# Nanobody substitutions against SdhE

The target is FAD assembly factor SdhE from Dyella solisilvae.

Target sequence: MEVLRTRLRALFKGVDSGDAQAIEERRTPVLQEILLWEFGDDFRQDAQFAPMVDALDKMLDANEGFREHFSLLVRKLTQK

Starting nanobody binder, numbered sequentially rather than by an antibody scheme: EVQLVESGGGLVQTGDSLRLSCAASGSDFSLFDMAWFRQAPGKQRELVARVLYNGGTEYADFAKVRFTISRDTAKQTVYLQMSSLRPEDTAVYYCAVRILFENYWGQGTQVTVSS

A model of the two together, with the target as the first chain:
Amino acid sequence: MEVLRTRLRALFKGVDSGDAQAIEERRTPVLQEILLWEFGDDFRQDAQFAPMVDALDKMLDANEGFREHFSLLVRKLTQK
Amino acid sequence: EVQLVESGGGLVQTGDSLRLSCAASGSDFSLFDMAWFRQAPGKQRELVARVLYNGGTEYADFAKVRFTISRDTAKQTVYLQMSSLRPEDTAVYYCAVRILFENYWGQGTQVTVSS
């Protein structure tokens, strides 16, 4: 988990990771890092990696509750 | 909107078989791990079986012989085939999908096994 937190903090260097716009601007790389943590770094080469990122992105576009879940998750993981 | 709807529960006799279904909507859930859990009165919710995004399966020890999880990707449906049912299998059975470290749950379907 600390490796994931370090990687996410790096994506938010110089900005407030609690800011909704900052989170939206970094949505894709944040999703990718979470999936690589969950399934391992080799998952980047898995045929399901890109489709899974796309599915999560579409869910975030379509569902306010899921966007709130994502925002809370980012804030929790980037807190010191 | 993520929605999971369980069906197929009911009252059956010891030794019967029963197939539970979980219809999923709101995304392509074949890309995610899905699971069946159960909760008997006064007990904690426990894993029964899981089907992984890559097609693998996992079972609780009590389920390994008698239960089979499967997925129909075309129908966005996950099944739990239960055989040789016993009174101790009586519980509410829940479907779940794991997304971004959290489980999303259906409403549950009651299975009651009489002696």

All structures and outcomes here are predicted by a model, and none is measured in an experiment.

## L31->E and D33->V

What happens when the binder's CDR1 takes L31->E and D33->V?

Result: The candidate comes out ahead in the prediction and becomes the incumbent, the design to beat. Binder L31 touches only target P51, whereas E31 also reaches M52 and A55 and hydrogen-bonds to Q48. D33 has no steady partner, but V33 rests against target F39, plausibly a better match for a nonpolar side chain. Either substitution could supply the gain, which comes despite lost contacts from binder S27, F32 and L100.

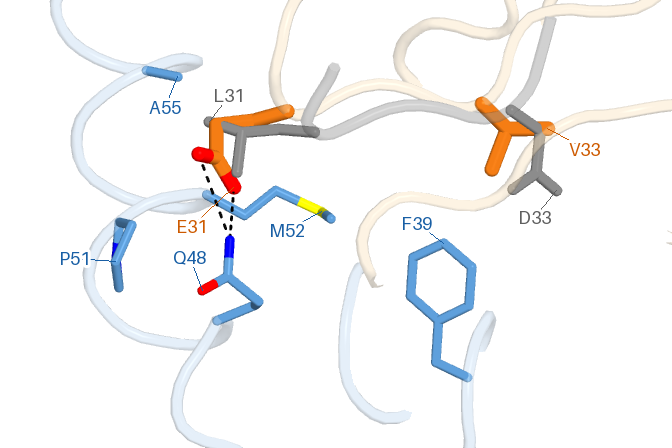
L31->E and D33->V near target F39, Q48, P51, M52 and A55, with old side chains gray, new ones orange and target residues blue. Each close-up shows one of several predicted models, with close polar atoms joined by dashes; only those that persist from model to model count as bonds in the text.

## I99->Y and F101->I

How does moving an aromatic ring within CDR3, through I99->Y and F101->I, compare?

Result: This candidate comes out behind in the prediction. Y99 keeps the isoleucine's contacts with target M59 and F66 and adds L56 and H69. However, I101 retains only target W37 and L73, giving up L4, I34 and E38, and binder Y104 loses its hydrogen bond to target H69. These losses may outweigh the tyrosine's wider reach.

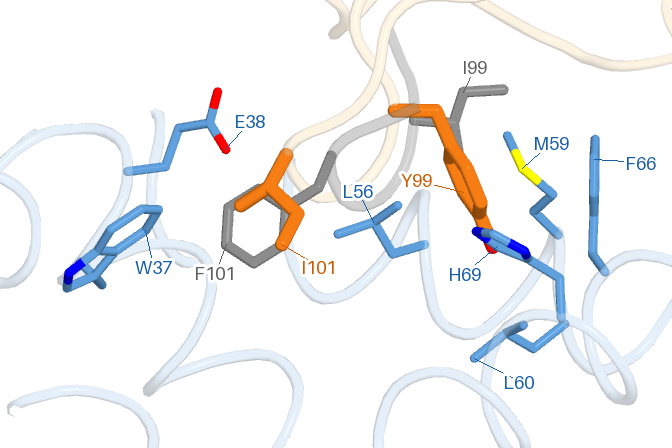
I99->Y and F101->I among target W37, E38, L56, M59, F66 and H69.

## S27->V and Y53->R

What follows from S27->V in CDR1 and Y53->R in CDR2?

Result: The prediction puts this pair far behind, with no reliable placement on the target. In the incumbent, S27 only grazes target M59, while Y53 nestles among target F39, F43, Q48 and M52. Putting a charge into that largely nonpolar patch is the likelier cause, though the valine may contribute.

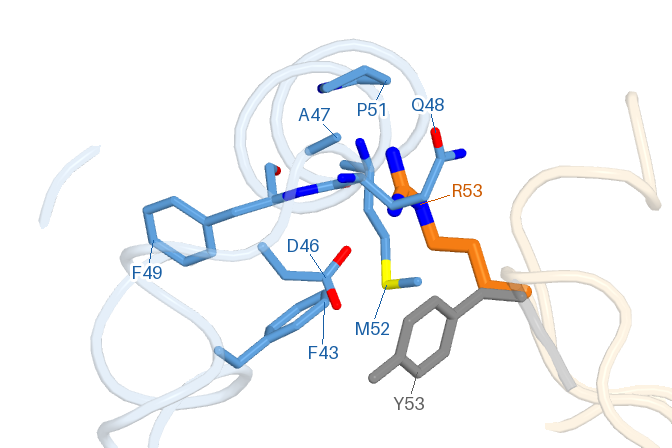
Y53->R overlaid on the incumbent's pose, near target F43, D46, Q48 and M52.

## L100->R and F101->M

Can CDR3 accommodate L100->R together with F101->M?

Result: The candidate falls far behind in the prediction, and its position is too uncertain to read contacts from. The incumbent's L100 lies against target I34, L56 and F70, with a backbone hydrogen bond to H69, and F101 fills the neighbouring patch. Methionine preserves nonpolar character, so burying arginine's charge seems the greater problem.

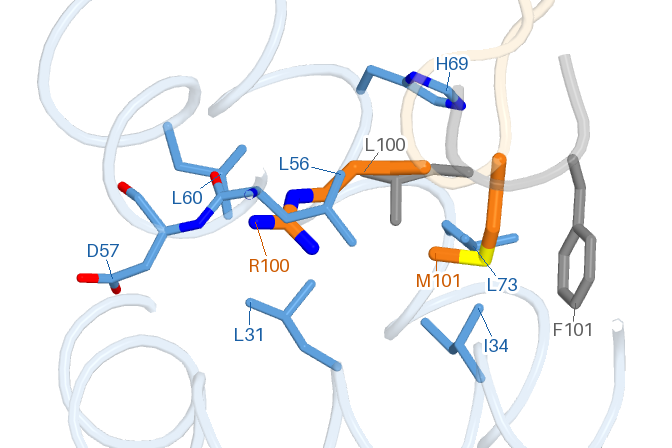
L100->R and F101->M overlaid on the incumbent's pose, near target L31, I34, L56, H69 and L73.

## V33->E, Y53->A and I99->T

What is the effect of changing every CDR, with V33->E, Y53->A and I99->T?

Result: Together they come out far behind in the prediction, and the model cannot settle on a complex. Glutamate brings charge to the position facing target F39, alanine removes the ring beside F39 and F43, and threonine offers less nonpolar surface to M59 and F66. Each could erode hydrophobic packing.

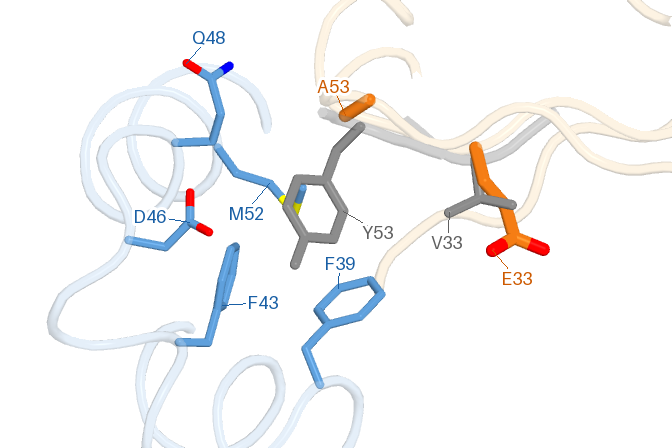
V33->E and Y53->A overlaid on the incumbent's pose, near target F39, F43, Q48 and M52.

## D28->M, E102->I and Y104->L

How do nonpolar replacements fare, with D28->M in CDR1 and E102->I and Y104->L in CDR3?

Result: Here the candidate lands far behind in the prediction, without a trustworthy binding arrangement. The incumbent's D28 has no steady partner, but E102 touches target H69, and Y104 contacts F66 and hydrogen-bonds to H69. Neither isoleucine nor leucine can form a side-chain hydrogen bond, so this histidine may need polar company.

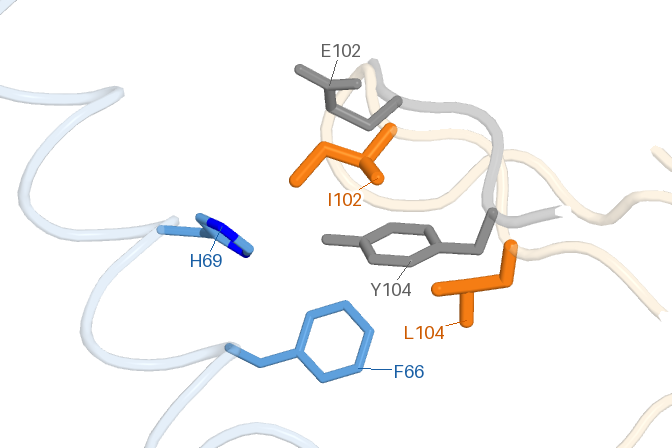
E102->I and Y104->L beside target F66 and H69.

## F29->L and E31->L

What do the CDR1 leucines F29->L and E31->L do?

Result: The candidate comes out about level in the prediction, so the incumbent stays. L29 drops the phenylalanine's contact with target M59. L31 touches target Q48, P51 and M52, but loses A55 and the hydrogen bond to Q48. The salt bridge from binder R98 to target E38 also disappears. The tie suggests that none of these lost interactions is indispensable.

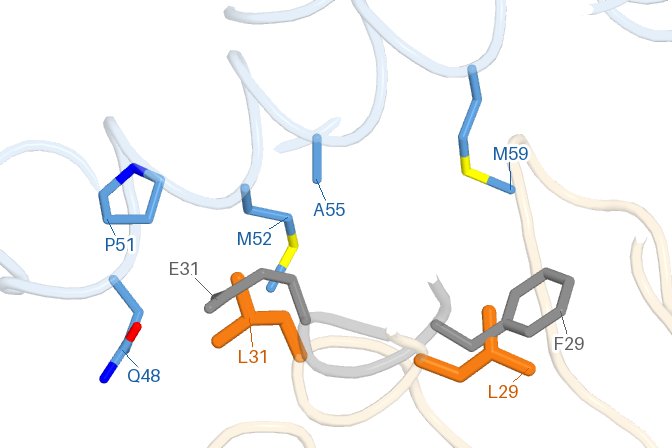
F29->L and E31->L near target Q48, P51, M52, A55 and M59.

## Y53->H and E102->V

How does Y53->H in CDR2 perform alongside E102->V in CDR3?

Result: In the prediction, this pair comes out behind. H53 still meets target F39, F43, Q48 and M52, and V102 still meets target H69, so the contacts do not explain the decline. A smaller, more polar ring may fill the patch less well, or valine may suit the target histidine less than glutamate does.

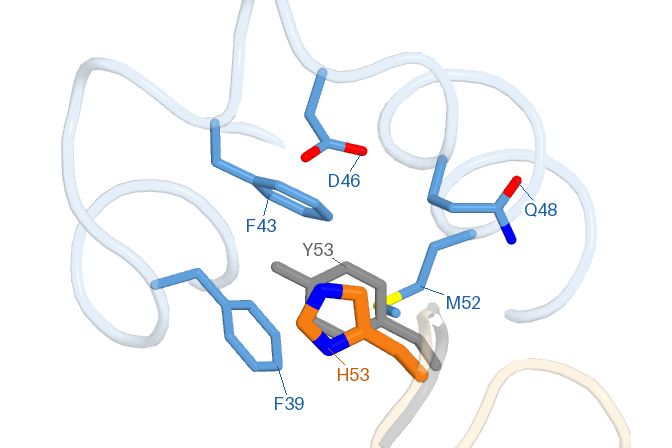
Y53->H among target F39, F43, D46, Q48 and M52.

## F32->W and Y104->T

What comes of enlarging a CDR1 ring with F32->W while removing a CDR3 ring with Y104->T?

Result: The candidate finishes behind in the prediction. F32 spans target A55, L56 and M59, but the bulkier W32 keeps only L56. T104 has no steady partner, forfeiting target F66 and H69. Binder V2 also loses target F66, and binder E31 trades its hydrogen bond with Q48 for simple contact and leaves P51. Poorer fit at either substituted site could be responsible.

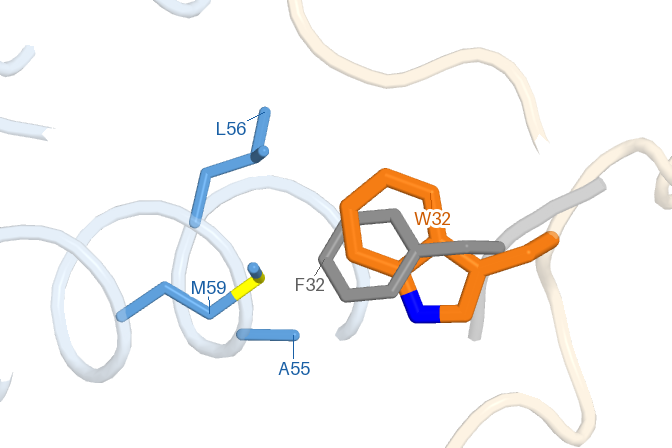
F32->W beside target A55, L56 and M59.

## F29->R and Y53->H

What happens when Y53->H is paired with F29->R in CDR1?

Result: This combination comes out behind in the prediction. R29 gives up target M59, and H53 holds F39 and F43 but not Q48 or M52. Binder E31 loses target P51, A55 and its hydrogen bond to Q48, while binder F32 and L100 gain M52 and H69, respectively. Both histidine candidates trail, hinting that tyrosine fits better, although neither isolates that substitution.

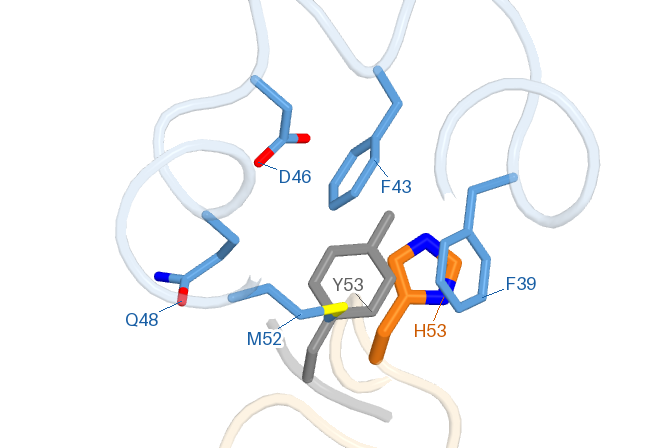
Y53->H near target F39, F43, D46, Q48 and M52.

## M34->F, G56->N and F101->L

How does the binder respond to M34->F in CDR1, G56->N in CDR2 and F101->L in CDR3?

Result: The candidate comes out far ahead in the prediction and becomes the incumbent, carrying all three substitutions forward. Binder positions 34 and 56 make no steady target contact before or after. L101 keeps target I34, W37, E38 and L73 but loses L4, while binder E102 gains a hydrogen bond to target H69.

These modest changes hardly explain so large a gain. Leucine may seat CDR3 better, or F34 and N56 may help shape their loops, but credit cannot be assigned to any one.

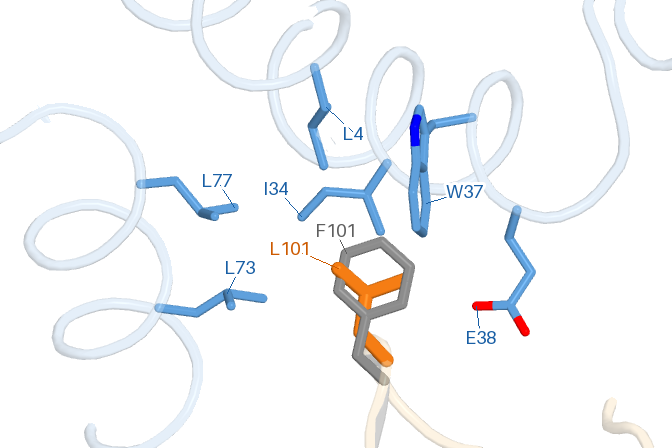
F101->L among target L4, I34, W37, E38, L73 and L77.

## S27->T and Y104->D

What do S27->T in CDR1 and Y104->D in CDR3 bring?

Result: They leave the candidate behind the new incumbent in the prediction. Like serine, T27 just brushes target M59. D104 only skims target F66 and loses the tyrosine's packing and hydrogen bond with H69. Binder F29 also loses target M59. As with threonine at 104, a short polar side chain seems unable to replace the ring.

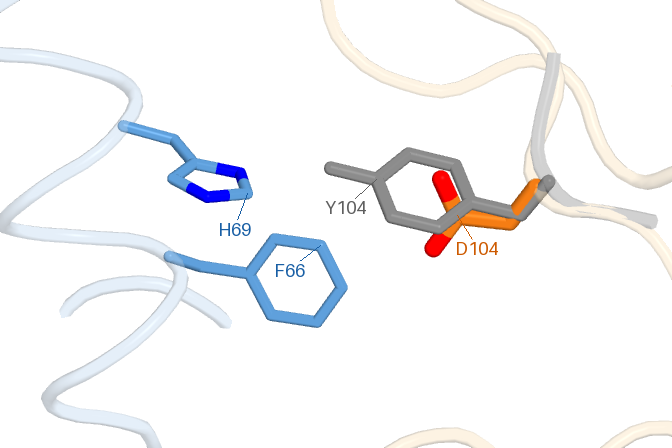
Y104->D beside target F66 and H69.

## F32->L, Y53->L and E102->G

Can the binder take smaller side chains in each CDR, with F32->L, Y53->L and E102->G?

Result: The prediction places this candidate far behind and yields no dependable complex. The leucines replace rings that cover the target's A55, L56 and M59 patch and its F39 and F43 patch. Glycine removes the side chain that hydrogen-bonds to target H69. Nonpolar character alone may be insufficient at 32 and 53, but the glycine confounds that reading.

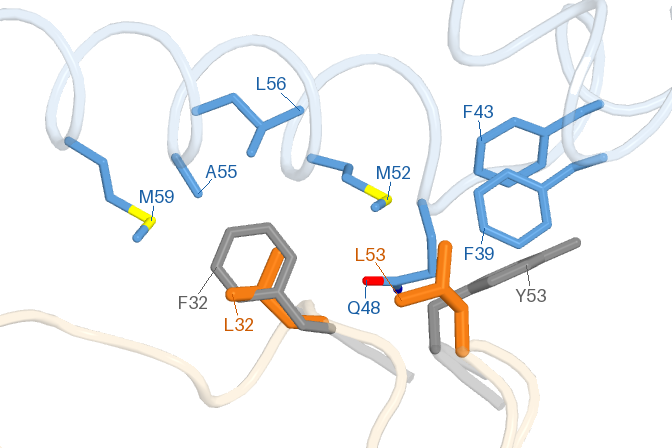
F32->L and Y53->L near target F39, F43, Q48, M52, A55, L56 and M59.

## E31->I, V33->N and F34->M

What follows when CDR1 receives E31->I, V33->N and the reversion F34->M?

Result: The trio comes out behind in the prediction. I31 keeps target M52 and A55 but loses P51 and the hydrogen bond to Q48. N33 still meets target F39, though a polar amide probably suits that ring less than valine. M34, like F34, has no steady target contact. Binder F32 also loses target A55, and Y104 packs less against H69.

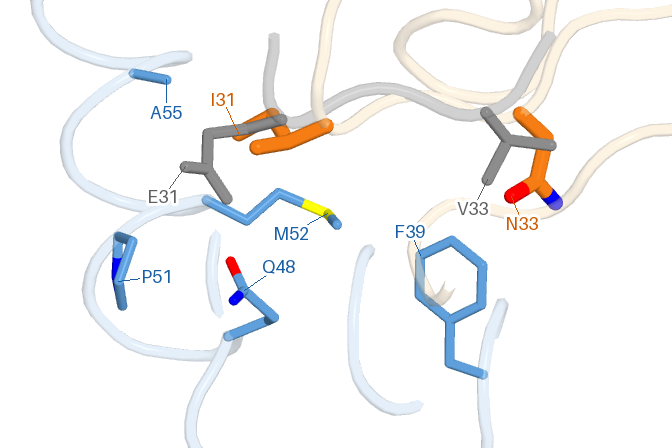
E31->I and V33->N near target F39, Q48, P51, M52 and A55.

## E31->K and V33->N

How does V33->N fare with the CDR1 charge reversal E31->K?

Result: Behind in the prediction is where this candidate ends up. K31 retains only target A55, losing Q48, P51 and M52. N33 stays against target F39, and binder F32 again loses A55. With F34 kept this time, the decline points to binder position 31, 33 or both.

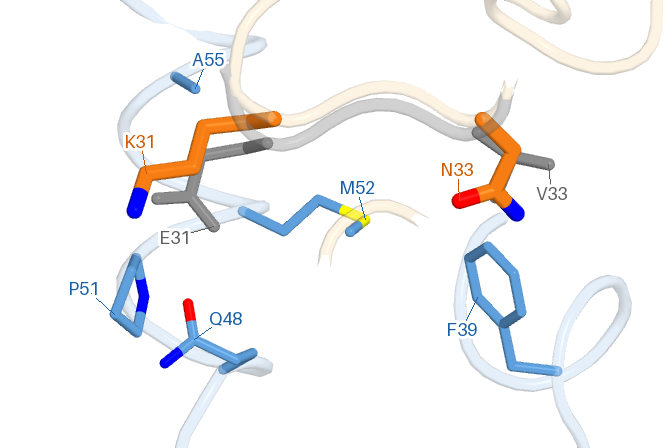
E31->K and V33->N near target F39, Q48, P51, M52 and A55.

## F32->Y and L100->R

What is the effect of F32->Y in CDR1 with L100->R in CDR3?

Result: The candidate comes out far behind in the prediction, with no credible docking position. Tyrosine adds a hydroxyl to the ring facing target A55, L56 and M59. Arginine replaces a leucine now lying against target L56, H69 and F70. Both R100 candidates fall far behind with different accompanying substitutions, suggesting that this site disfavors a long, charged side chain.

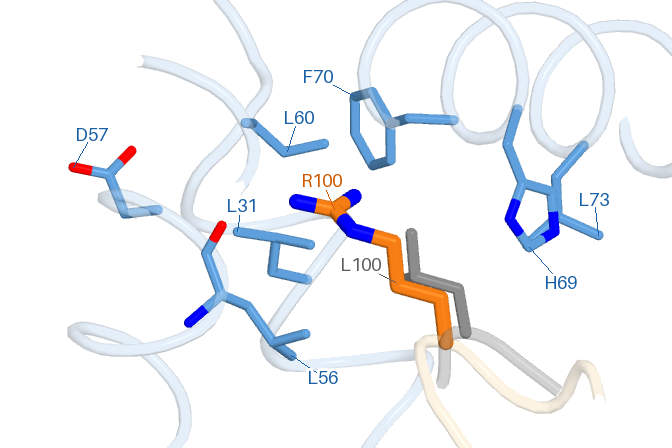
L100->R overlaid on the incumbent's pose, near target L56, D57, L60, H69 and F70.

## The final design and what SdhE wants

The best design carries L31->E, D33->V, M34->F, G56->N and F101->L. It comes out far ahead of the start in the prediction, with moderate confidence in its modelled interface.

Final sequence: EVQLVESGGGLVQTGDSLRLSCAASGSDFSEFVFAWFRQAPGKQRELVARVLYNGNTEYADFAKVRFTISRDTAKQTVYLQMSSLRPEDTAVYYCAVRILLENYWGQGTQVTVSS

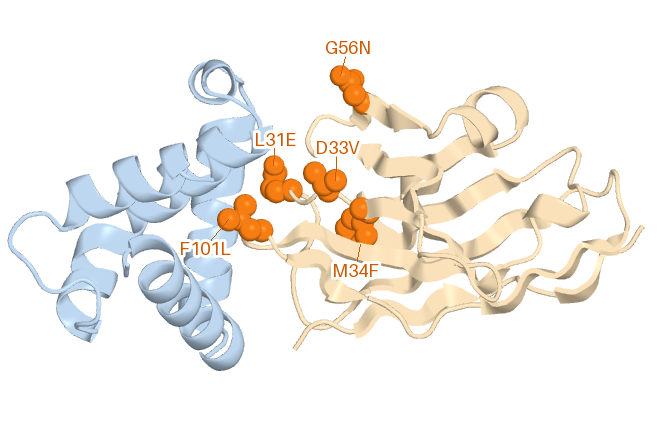
The whole final complex, with the target pale blue, the binder pale orange and side chains that differ from the start as orange spheres.

The predictions favor nonpolar side chains fitted to the target's helices, though every preference is inferred from combined substitutions. Binder I99 covers target M59 and F66, L100 meets L56 and F70, and L101 sits among I34, W37 and L73. Rings are favored at binder F32, against target A55, L56 and M59, and at Y53, against F39, F43 and M52. Binder V33 adds a small nonpolar contact with target F39.

Polar partners complete the modelled interface. Binder E102 and Y104 hydrogen-bond to target H69, with Y104 also covering F66. Binder E31 pairs with target Q48 and R98 with E38, although these bonds appear more dispensable. Binder F34 and N56 are retained without an established role.

The predictions discourage arginine at binder 53 or 100, polar or charged residues at 33, smaller side chains at 53 or 104, resizing the ring at 32, and stripping target H69 of its polar partners.